User: How can an antibody grip a surface where exposed strands, mixing greasy and acidic side chains, lie beside a helix rich in charges? My target is the bacterial citrate lyase acyl carrier protein.

Target sequence: MEIYNKGIAGTLESSDAMITVEPNESGIELYVDSVVMNVYGRQIKELILKTLATLEVAKAKVTVIDKGALECTLKARLECAVYRSCDASRKNIPWENI

Starting antibody Fv: VH: QVQLQESGPGLVKPSETLSLTCTVSGFGEDFVQWHWVRQAPGKGLEWLGVINNSERTYYNTPFTSRLTISVDTSKNQFSLKLSSVTAADTAVYYCARSYFDVIDHWGQGTLVTVSS VL: EIVLTQSPDFQSVTPKEKVTITCRASQSVGTFLHWYQQKPDQSPKLLIKHASTLLSGIPSRFSGSGSGTDFTLTINSLEAEDAATYYCQQNFDGPWTFGQGTKLEIK

Computed backbone of the complex, before any changes:
Amino acid sequence: MEIYNKGIAGTLESSDAMITVEPNESGIELYVDSVVMNVYGRQIKELILKTLATLEVAKAKVTVIDKGALECTLKARLECAVYRSCDASRKNIPWENI
Amino acid sequence: QVQLQESGPGLVKPSETLSLTCTVSGFGEDFVQWHWVRQAPGKGLEWLGVINNSERTYYNTPFTSRLTISVDTSKNQFSLKLSSVTAADTAVYYCARSYFDVIDHWGQGTLVTVSS
Amino acid sequence: EIVLTQSPDFQSVTPKEKVTITCRASQSVGTFLHWYQQKPDQSPKLLIKHASTLLSGIPSRFSGSGSGTDFTLTINSLEAEDAATYYCQQNFDGPWTFGQGTKLEIK
């Protein structure tokens, strides 16, 4: 999937996560802030990277603000943010680059 | 700009507790964490541990029984206590800030010597 | 624990030459690998985050590349002020670790 614009999903509430997906020039840039980072940091990073690979996202900047979300919640929020970041490609929105 | 400054005694006797404070000025960002890193004379950098503003900590494995990191957000300070020190704990001690877990600001460092 | 091994440990270099420093991780760290410069008697300074992202205010002669286990810091045209010790650091998994350092000196 190609990332064309900023897509956001989730909230900053307890047991949730806010995930932002943006275009990137090259590869995956992943930024994670988690209230449980030192316990789940590797696991969160691996989950995010695996999910992006499954969605065939080769280039994106992904920012994750995790407030203790379950893995299934993290995955769902990421998928939603990815889909929202791709919507512009389906609508033929003509924006001029100045 | 964010600035970090270490303070505390430069000389500590063996078996006693090393105690340092880091005062942080010019900050206000979310998504930050507070670190201690040390460097023995002529040696490389050694990460000691981290605390966030919710007081969650992670200590490097060799230090789990001797290290305490604390934070006082009302004073913009965080601290290090390392108990039962030996000559091997002689080092320059740095406090540092991370943003989304990337350390981007360092204090000037303070030398702590463990000697009789 | 993830061990980072840098190469070389020491290099004496001529100004305007290209310098390459490598960092090898004992297991994959993805792009969670960062580069620091430490000049004599100074604290470390972040140069590059996430393998290849150059920090604002860092000269464009610095670049980073790699992912997984093999990473490179490149100084394209060395200047005298670049004499320092360079460290890689990973934050993919705890405990966080640094490489042993690479010291660059000017000939």

Expert: It has to cover the nonpolar patches while giving partners to any polar groups it takes out of water. All structures and binding outcomes here are computed predictions, with nothing measured. Numbering runs sequentially along each chain, and antibody residues are marked heavy or light.

At the start, heavy Phe31 and Phe100 lie on the target's strands, while light Phe92 and Asp93 meet the helix around target Arg42.

User: What does heavy D101I, in CDR-H3, do?

Expert: It ranks far worse, so the start remains the running best. Heavy Asp101 only grazes target Val32, yet with isoleucine the antibody has no reliable predicted placement. That slight contact doesn't explain the drop, though an acid may suit the nearby target Lys45.

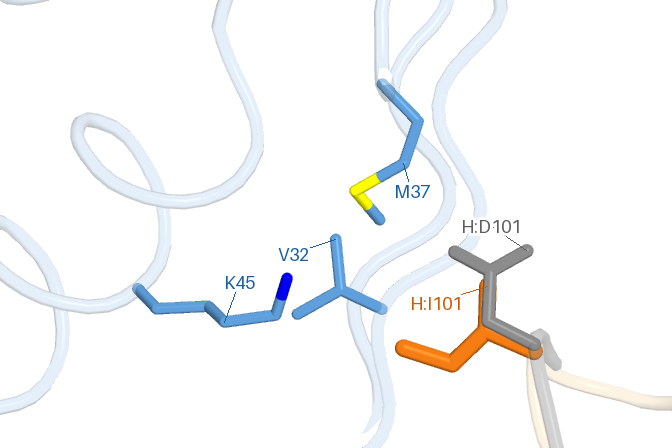
Heavy D101I laid onto the earlier pose near target Val32, Met37 and Lys45, with the old side chain gray, the new one orange and target residues blue. Throughout, dashed lines are the polar contacts of just the one model drawn; the description keeps to bonds found in a majority of the models.

User: And light G30Y, in CDR-L1?

Expert: This candidate ranks better and becomes the running best. Glycine has no lasting contact, whereas tyrosine reaches Leu49 on the target's helix, and light His50 also settles against target Glu29. Covering an exposed leucine with a ring probably supplies the gain.

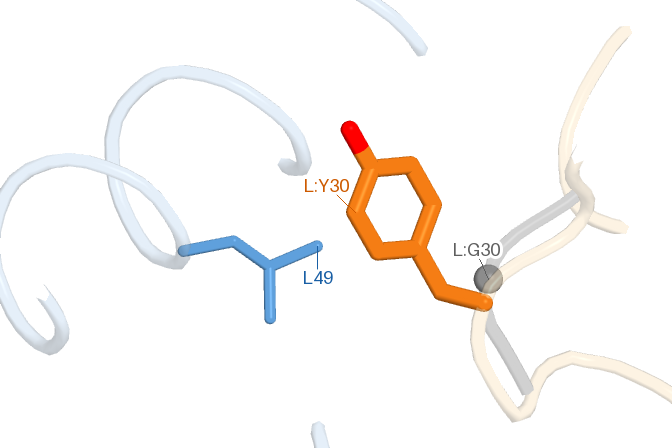
Light G30Y beside target Leu49.

User: What about heavy F100N, in CDR-H3?

Expert: It ranks far worse and is dropped. Phenylalanine spans target Tyr31, Val32, Asp33, Thr63 and Ile65, across two strands. Asparagine retains only Tyr31, and heavy Gln33 loses its hydrogen bond to target Asp33. A small amide seems unable to cover so broad a patch.

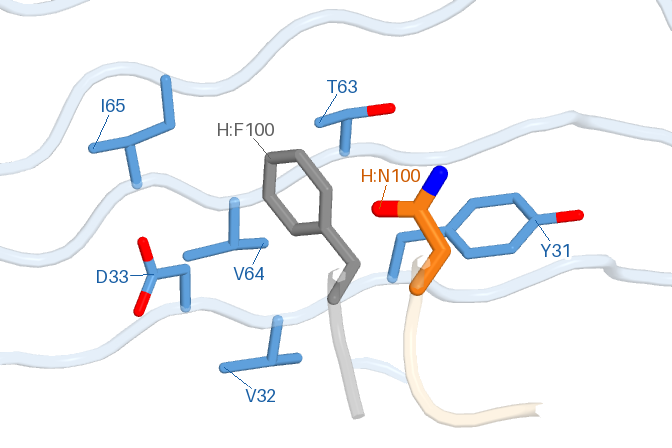
Heavy F100N with target Tyr31 to Asp33 and Thr63 to Ile65.

User: Suppose we combine heavy R56F + light F32Q + light H50L, in CDR-H2, L1 and L2?

Expert: The ranking hardly moves, and the running best stays. Heavy position 56 trades a hydrogen bond to the target Val35 backbone for contact with Val39 and Tyr40. Light position 32 moves from target Leu30 and Lys45 to Leu49, while light Leu50 meets target Gly27 to Glu29 and leaves Tyr31. The antibody shifts, drawing heavy Phe31 off target Asp33 and Ile65. Gains and losses may cancel, but no substitution can be judged separately.

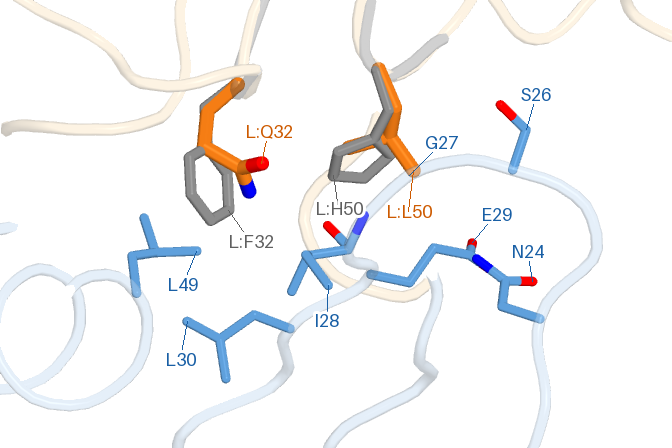
Light H50L + light F32Q near target Gly27 to Leu30 and Leu49, with the old binder laid onto the new pose.

User: How does heavy F100Y fare?

Expert: Worse than the running best, so phenylalanine stays. Tyrosine keeps most of the strand contacts but loses target Ile65. Although CDR-L3 gains hydrogen bonds to the target backbone at Tyr40 and Arg42, the added hydroxyl may sit poorly at the nonpolar end of the patch.

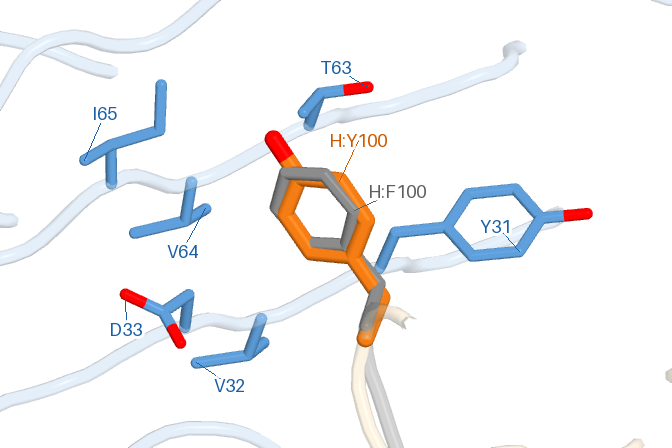
Heavy F100Y with target Tyr31 to Asp33 and Thr63 to Ile65.

User: And heavy R56K, in CDR-H2?

Expert: It ranks about level and is not kept. Arginine's hydrogen bond to the target Val35 backbone gives way to a glancing contact between lysine and target Met37. That bond apparently adds little, perhaps because water can replace it.

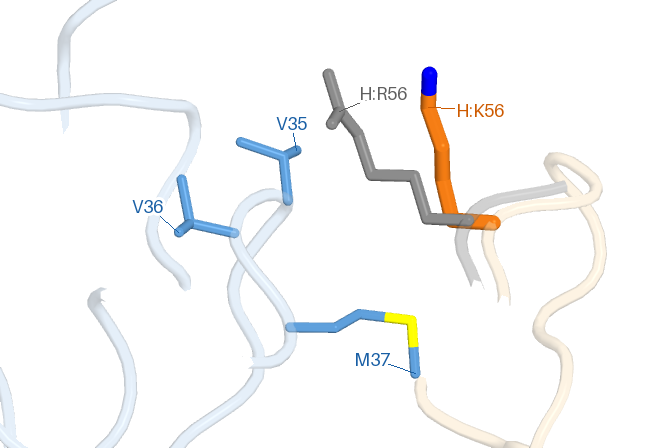
Heavy R56K near target Val35, Val36 and Met37.

User: What happens with light F32E, in CDR-L1?

Expert: The candidate ranks better and is carried forward. Phenylalanine rests against target Leu30 and Lys45, while glutamate only skims Leu30 and Leu49. Elsewhere, heavy Asp101 gains a salt bridge to target Lys45, and light Lys49 hydrogen-bonds to target Tyr31. Some contacts go, including the bond from the light Phe92 backbone to target Lys45. In this setting, removing the ring may let that lysine pair with an acid.

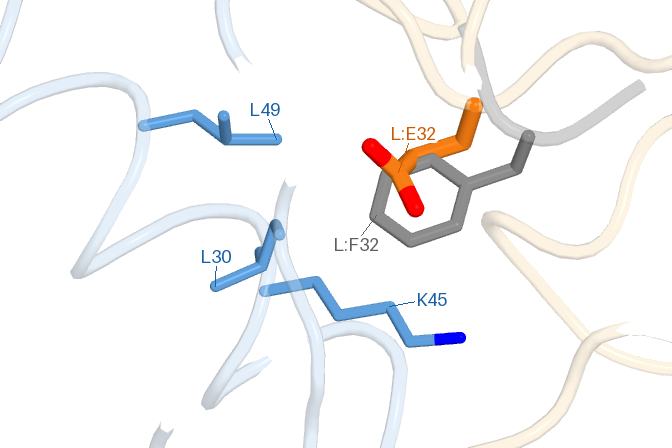
Light F32E among target Leu30, Lys45 and Leu49.

User: How about heavy F31H + light D93G + light G94L, in CDR-H1 and L3?

Expert: Together they rank better, giving a new running best. Heavy His31 keeps phenylalanine's contacts with target Asp33 and Ile65 and adds a hydrogen bond to Asp33. Light Gly93 gives up the salt bridge to target Arg42, while light Leu94 reaches target Asn38, where glycine had no steady partner. Light Tyr30 also bonds to target Glu46, and light His50 to the target Leu30 backbone. A polar ring plausibly suits the mixed strand surface, but the credit belongs to the set.

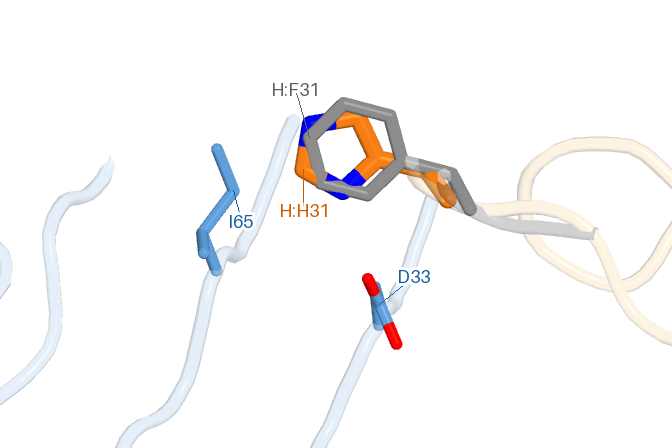
Heavy F31H with target Asp33 and Ile65.

User: And heavy Q33E + heavy S98V + light E32F, in CDR-H1, H3 and L1?

Expert: That set ranks far worse and is discarded. Heavy position 33 swaps a faint contact with target Asp33 for one with Met37, and heavy position 98 has no steady target contact either way. Light Phe32 returns to target Leu30 and Lys45, while the hydrogen bonds just gained by light Tyr30 and His50 disappear. Repulsion from target Asp33 or an altered CDR-H3 shape could contribute, but the cause is not isolated.

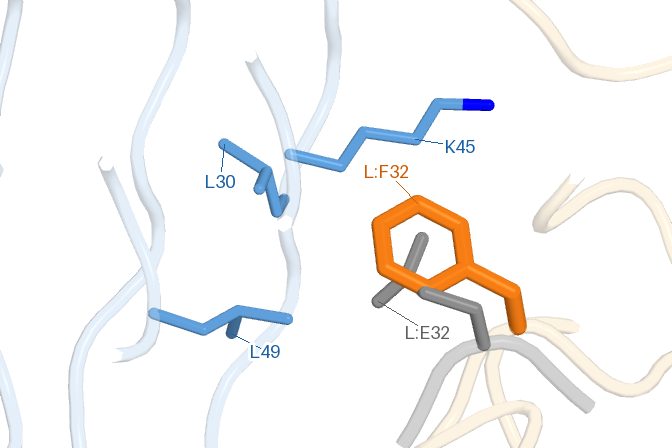
Light E32F with target Leu30, Lys45 and Leu49.

User: What does light L94N do in CDR-L3?

Expert: It leaves the ranking essentially unchanged, and leucine stays. Leucine leans on target Asn38, whereas asparagine hydrogen-bonds to that residue's backbone, and light Glu32 gains a salt bridge to target Lys45. This spot seems to accept either kind of chemistry.

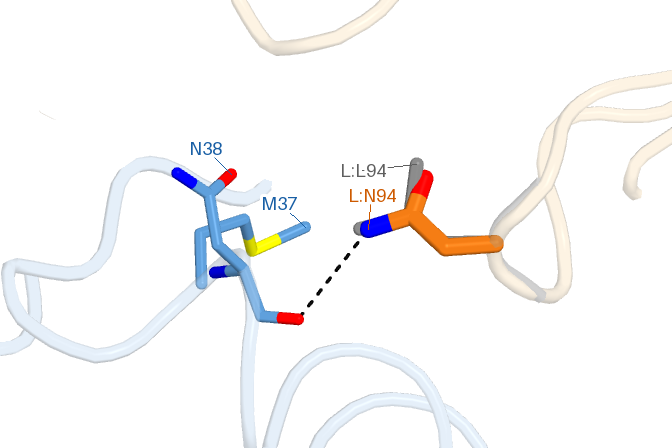
Light L94N beside target Met37 and Asn38.

User: What of heavy F100L + light T31H + light G93I, in CDR-H3, L1 and L3?

Expert: They rank far worse, so none is kept. In the running best, heavy Phe100 covers the strands, light Thr31 bonds to the target Ile28 backbone, and light Gly93 brushes target Arg42. The candidate has no dependable modelled arrangement, so its contacts cannot be read. Losing the phenyl ring is one plausible cause.

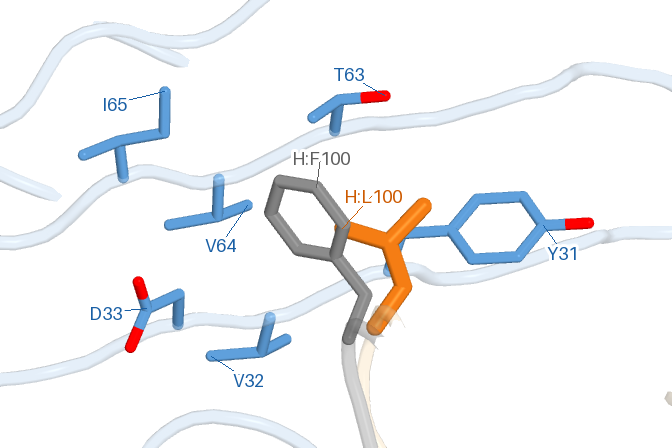
Heavy F100L laid onto the earlier pose, with target Tyr31 to Asp33 and Thr63 to Ile65.

User: And heavy R56T + heavy F100I + light Q27D, in CDR-H2, H3 and L1?

Expert: This ranks far worse too, and the running best holds. Heavy Thr56 loses arginine's faint contacts, and light Asp27 turns a hydrogen bond with target Arg42 into a salt bridge. The antibody slides, taking heavy Ile100 to target Glu29, Leu30, Tyr31 and Lys61 and pulling heavy His31 off target Asp33 and Ile65. A branched side chain may fail to seat as the flat ring does, though the other substitutions could share the blame.

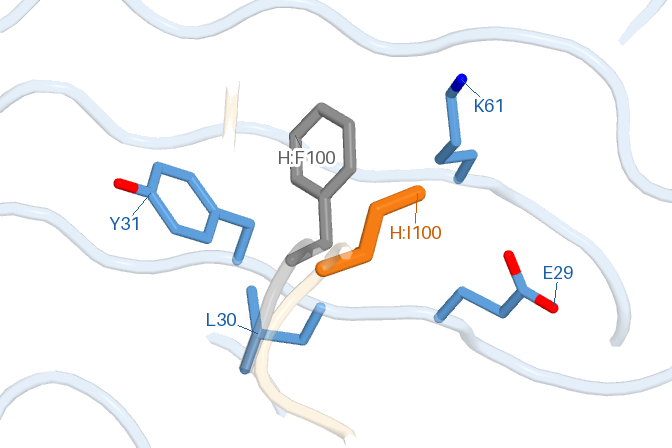
Heavy F100I near target Glu29, Leu30, Tyr31 and Lys61, with the old binder laid onto the new pose.

User: How does heavy H31L, in CDR-H1, compare?

Expert: It ranks far worse, so histidine is retained. Leucine cannot make the hydrogen bond to target Asp33, and it leaves both Asp33 and Ile65 for Tyr31 as the antibody moves. Heavy Phe100 also loses target Val32 and Asp33. This suggests that the histidine helps hold the heavy chain in register on the strands.

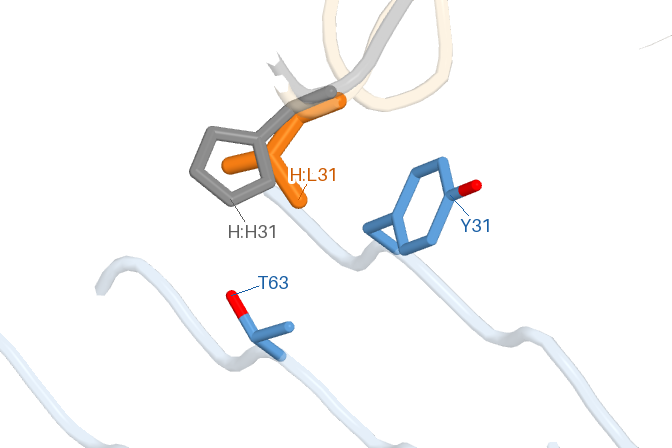
Heavy H31L near target Tyr31 and Thr63, with the old binder laid onto the new pose.

User: What about heavy F100V?

Expert: Valine ranks far worse and is set aside. It touches target Tyr31 and Val32 but no longer Asp33, Thr63 or Ile65. Being nonpolar appears insufficient without the reach to bridge both strands.

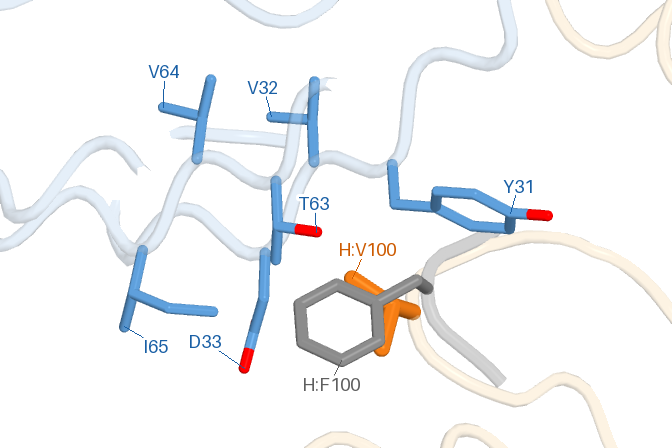
Heavy F100V with target Tyr31 to Asp33 and Thr63 to Ile65.

User: And light N91S, in CDR-L3?

Expert: The candidate ranks worse, so asparagine stays. Both residues bond to target Lys45 through their backbone, and light Glu32 even gains a salt bridge to that lysine. The contacts don't account for the decline.

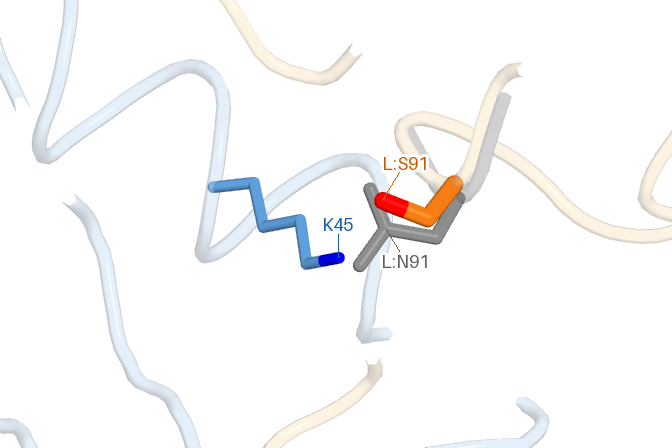
Light N91S beside target Lys45.

User: What does light H50L, in CDR-L2, do alone?

Expert: It ranks about the same and is not adopted. Histidine lies against target Glu29 and Tyr31 and bonds to the Leu30 backbone, while leucine only brushes Ser26, Ile28 and Glu29. The antibody shifts, and heavy His31 exchanges target Asp33 and Ile65 for Tyr31 and a hydrogen bond to Thr63. Those new contacts may compensate.

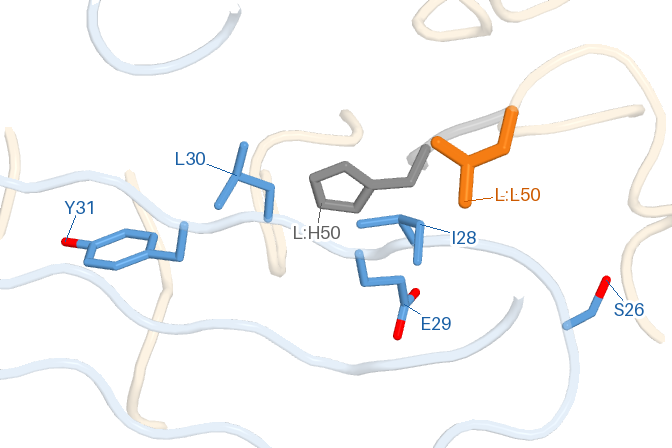
Light H50L with target Ser26 and Ile28 to Tyr31.

User: And light E32F by itself?

Expert: The result is roughly a tie, and glutamate stays. Phenylalanine replaces contact with target Leu49 by contact with Leu30 and Lys45. Target Lys45 regains its bond to the light Phe92 backbone but loses its salt bridge to heavy Asp101. Glutamate's earlier advantage thus seems to depend on its surroundings, and the large drop with heavy Q33E + heavy S98V + light E32F probably involves the heavy substitutions.

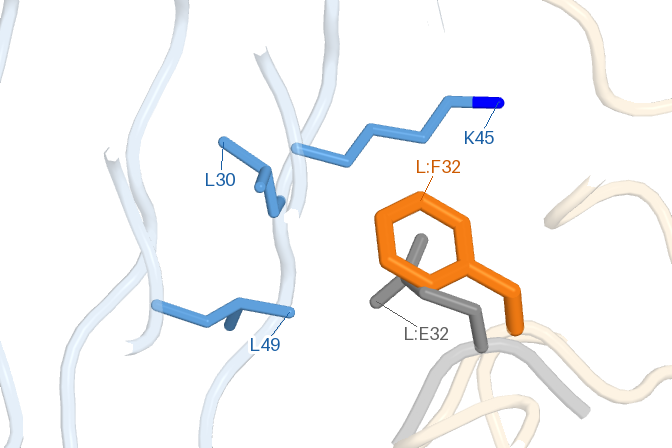
Light E32F among target Leu30, Lys45 and Leu49.

User: Which design comes out best overall?

Expert: The one carrying heavy F31H + light G30Y + light F32E + light D93G + light G94L. It ranks far better than the start, and its interface is predicted with confidence.

Its sequence: VH: QVQLQESGPGLVKPSETLSLTCTVSGFGEDHVQWHWVRQAPGKGLEWLGVINNSERTYYNTPFTSRLTISVDTSKNQFSLKLSSVTAADTAVYYCARSYFDVIDHWGQGTLVTVSS VL: EIVLTQSPDFQSVTPKEKVTITCRASQSVYTELHWYQQKPDQSPKLLIKHASTLLSGIPSRFSGSGSGTDFTLTINSLEAEDAATYYCQQNFGLPWTFGQGTKLEIK

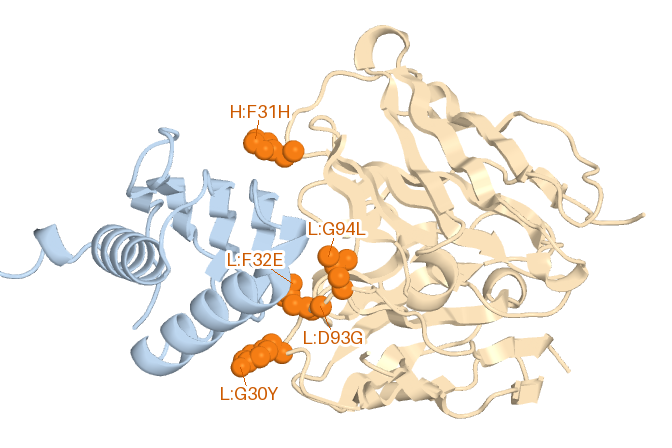
The whole final complex, with the target pale blue, the binder pale orange and side chains that differ from the start as orange spheres.

User: So what does this target want from a binder?

Expert: On the strands, the predictions favor flat rings: phenylalanine at heavy 100, stretching from target Tyr31 to Ile65, and histidine at heavy 31, touching target Ile65 while bonding to Asp33. On the helix, they favor tyrosine at light 30 over target Leu49, with light Phe92 alongside, and aspartate at heavy 101 to pair with target Lys45. Asparagine is preferred to serine at light 91, for unclear reasons.

Heavy 56 and light 32, 50 and 94 look more tolerant. The things to avoid are small or branched side chains at heavy 100, where even tyrosine ranks worse, and aliphatic replacements at heavy 31 or 101. Extra hydrogen bonds or salt bridges elsewhere are not expected to make up for losing the phenylalanine's fit across the strands.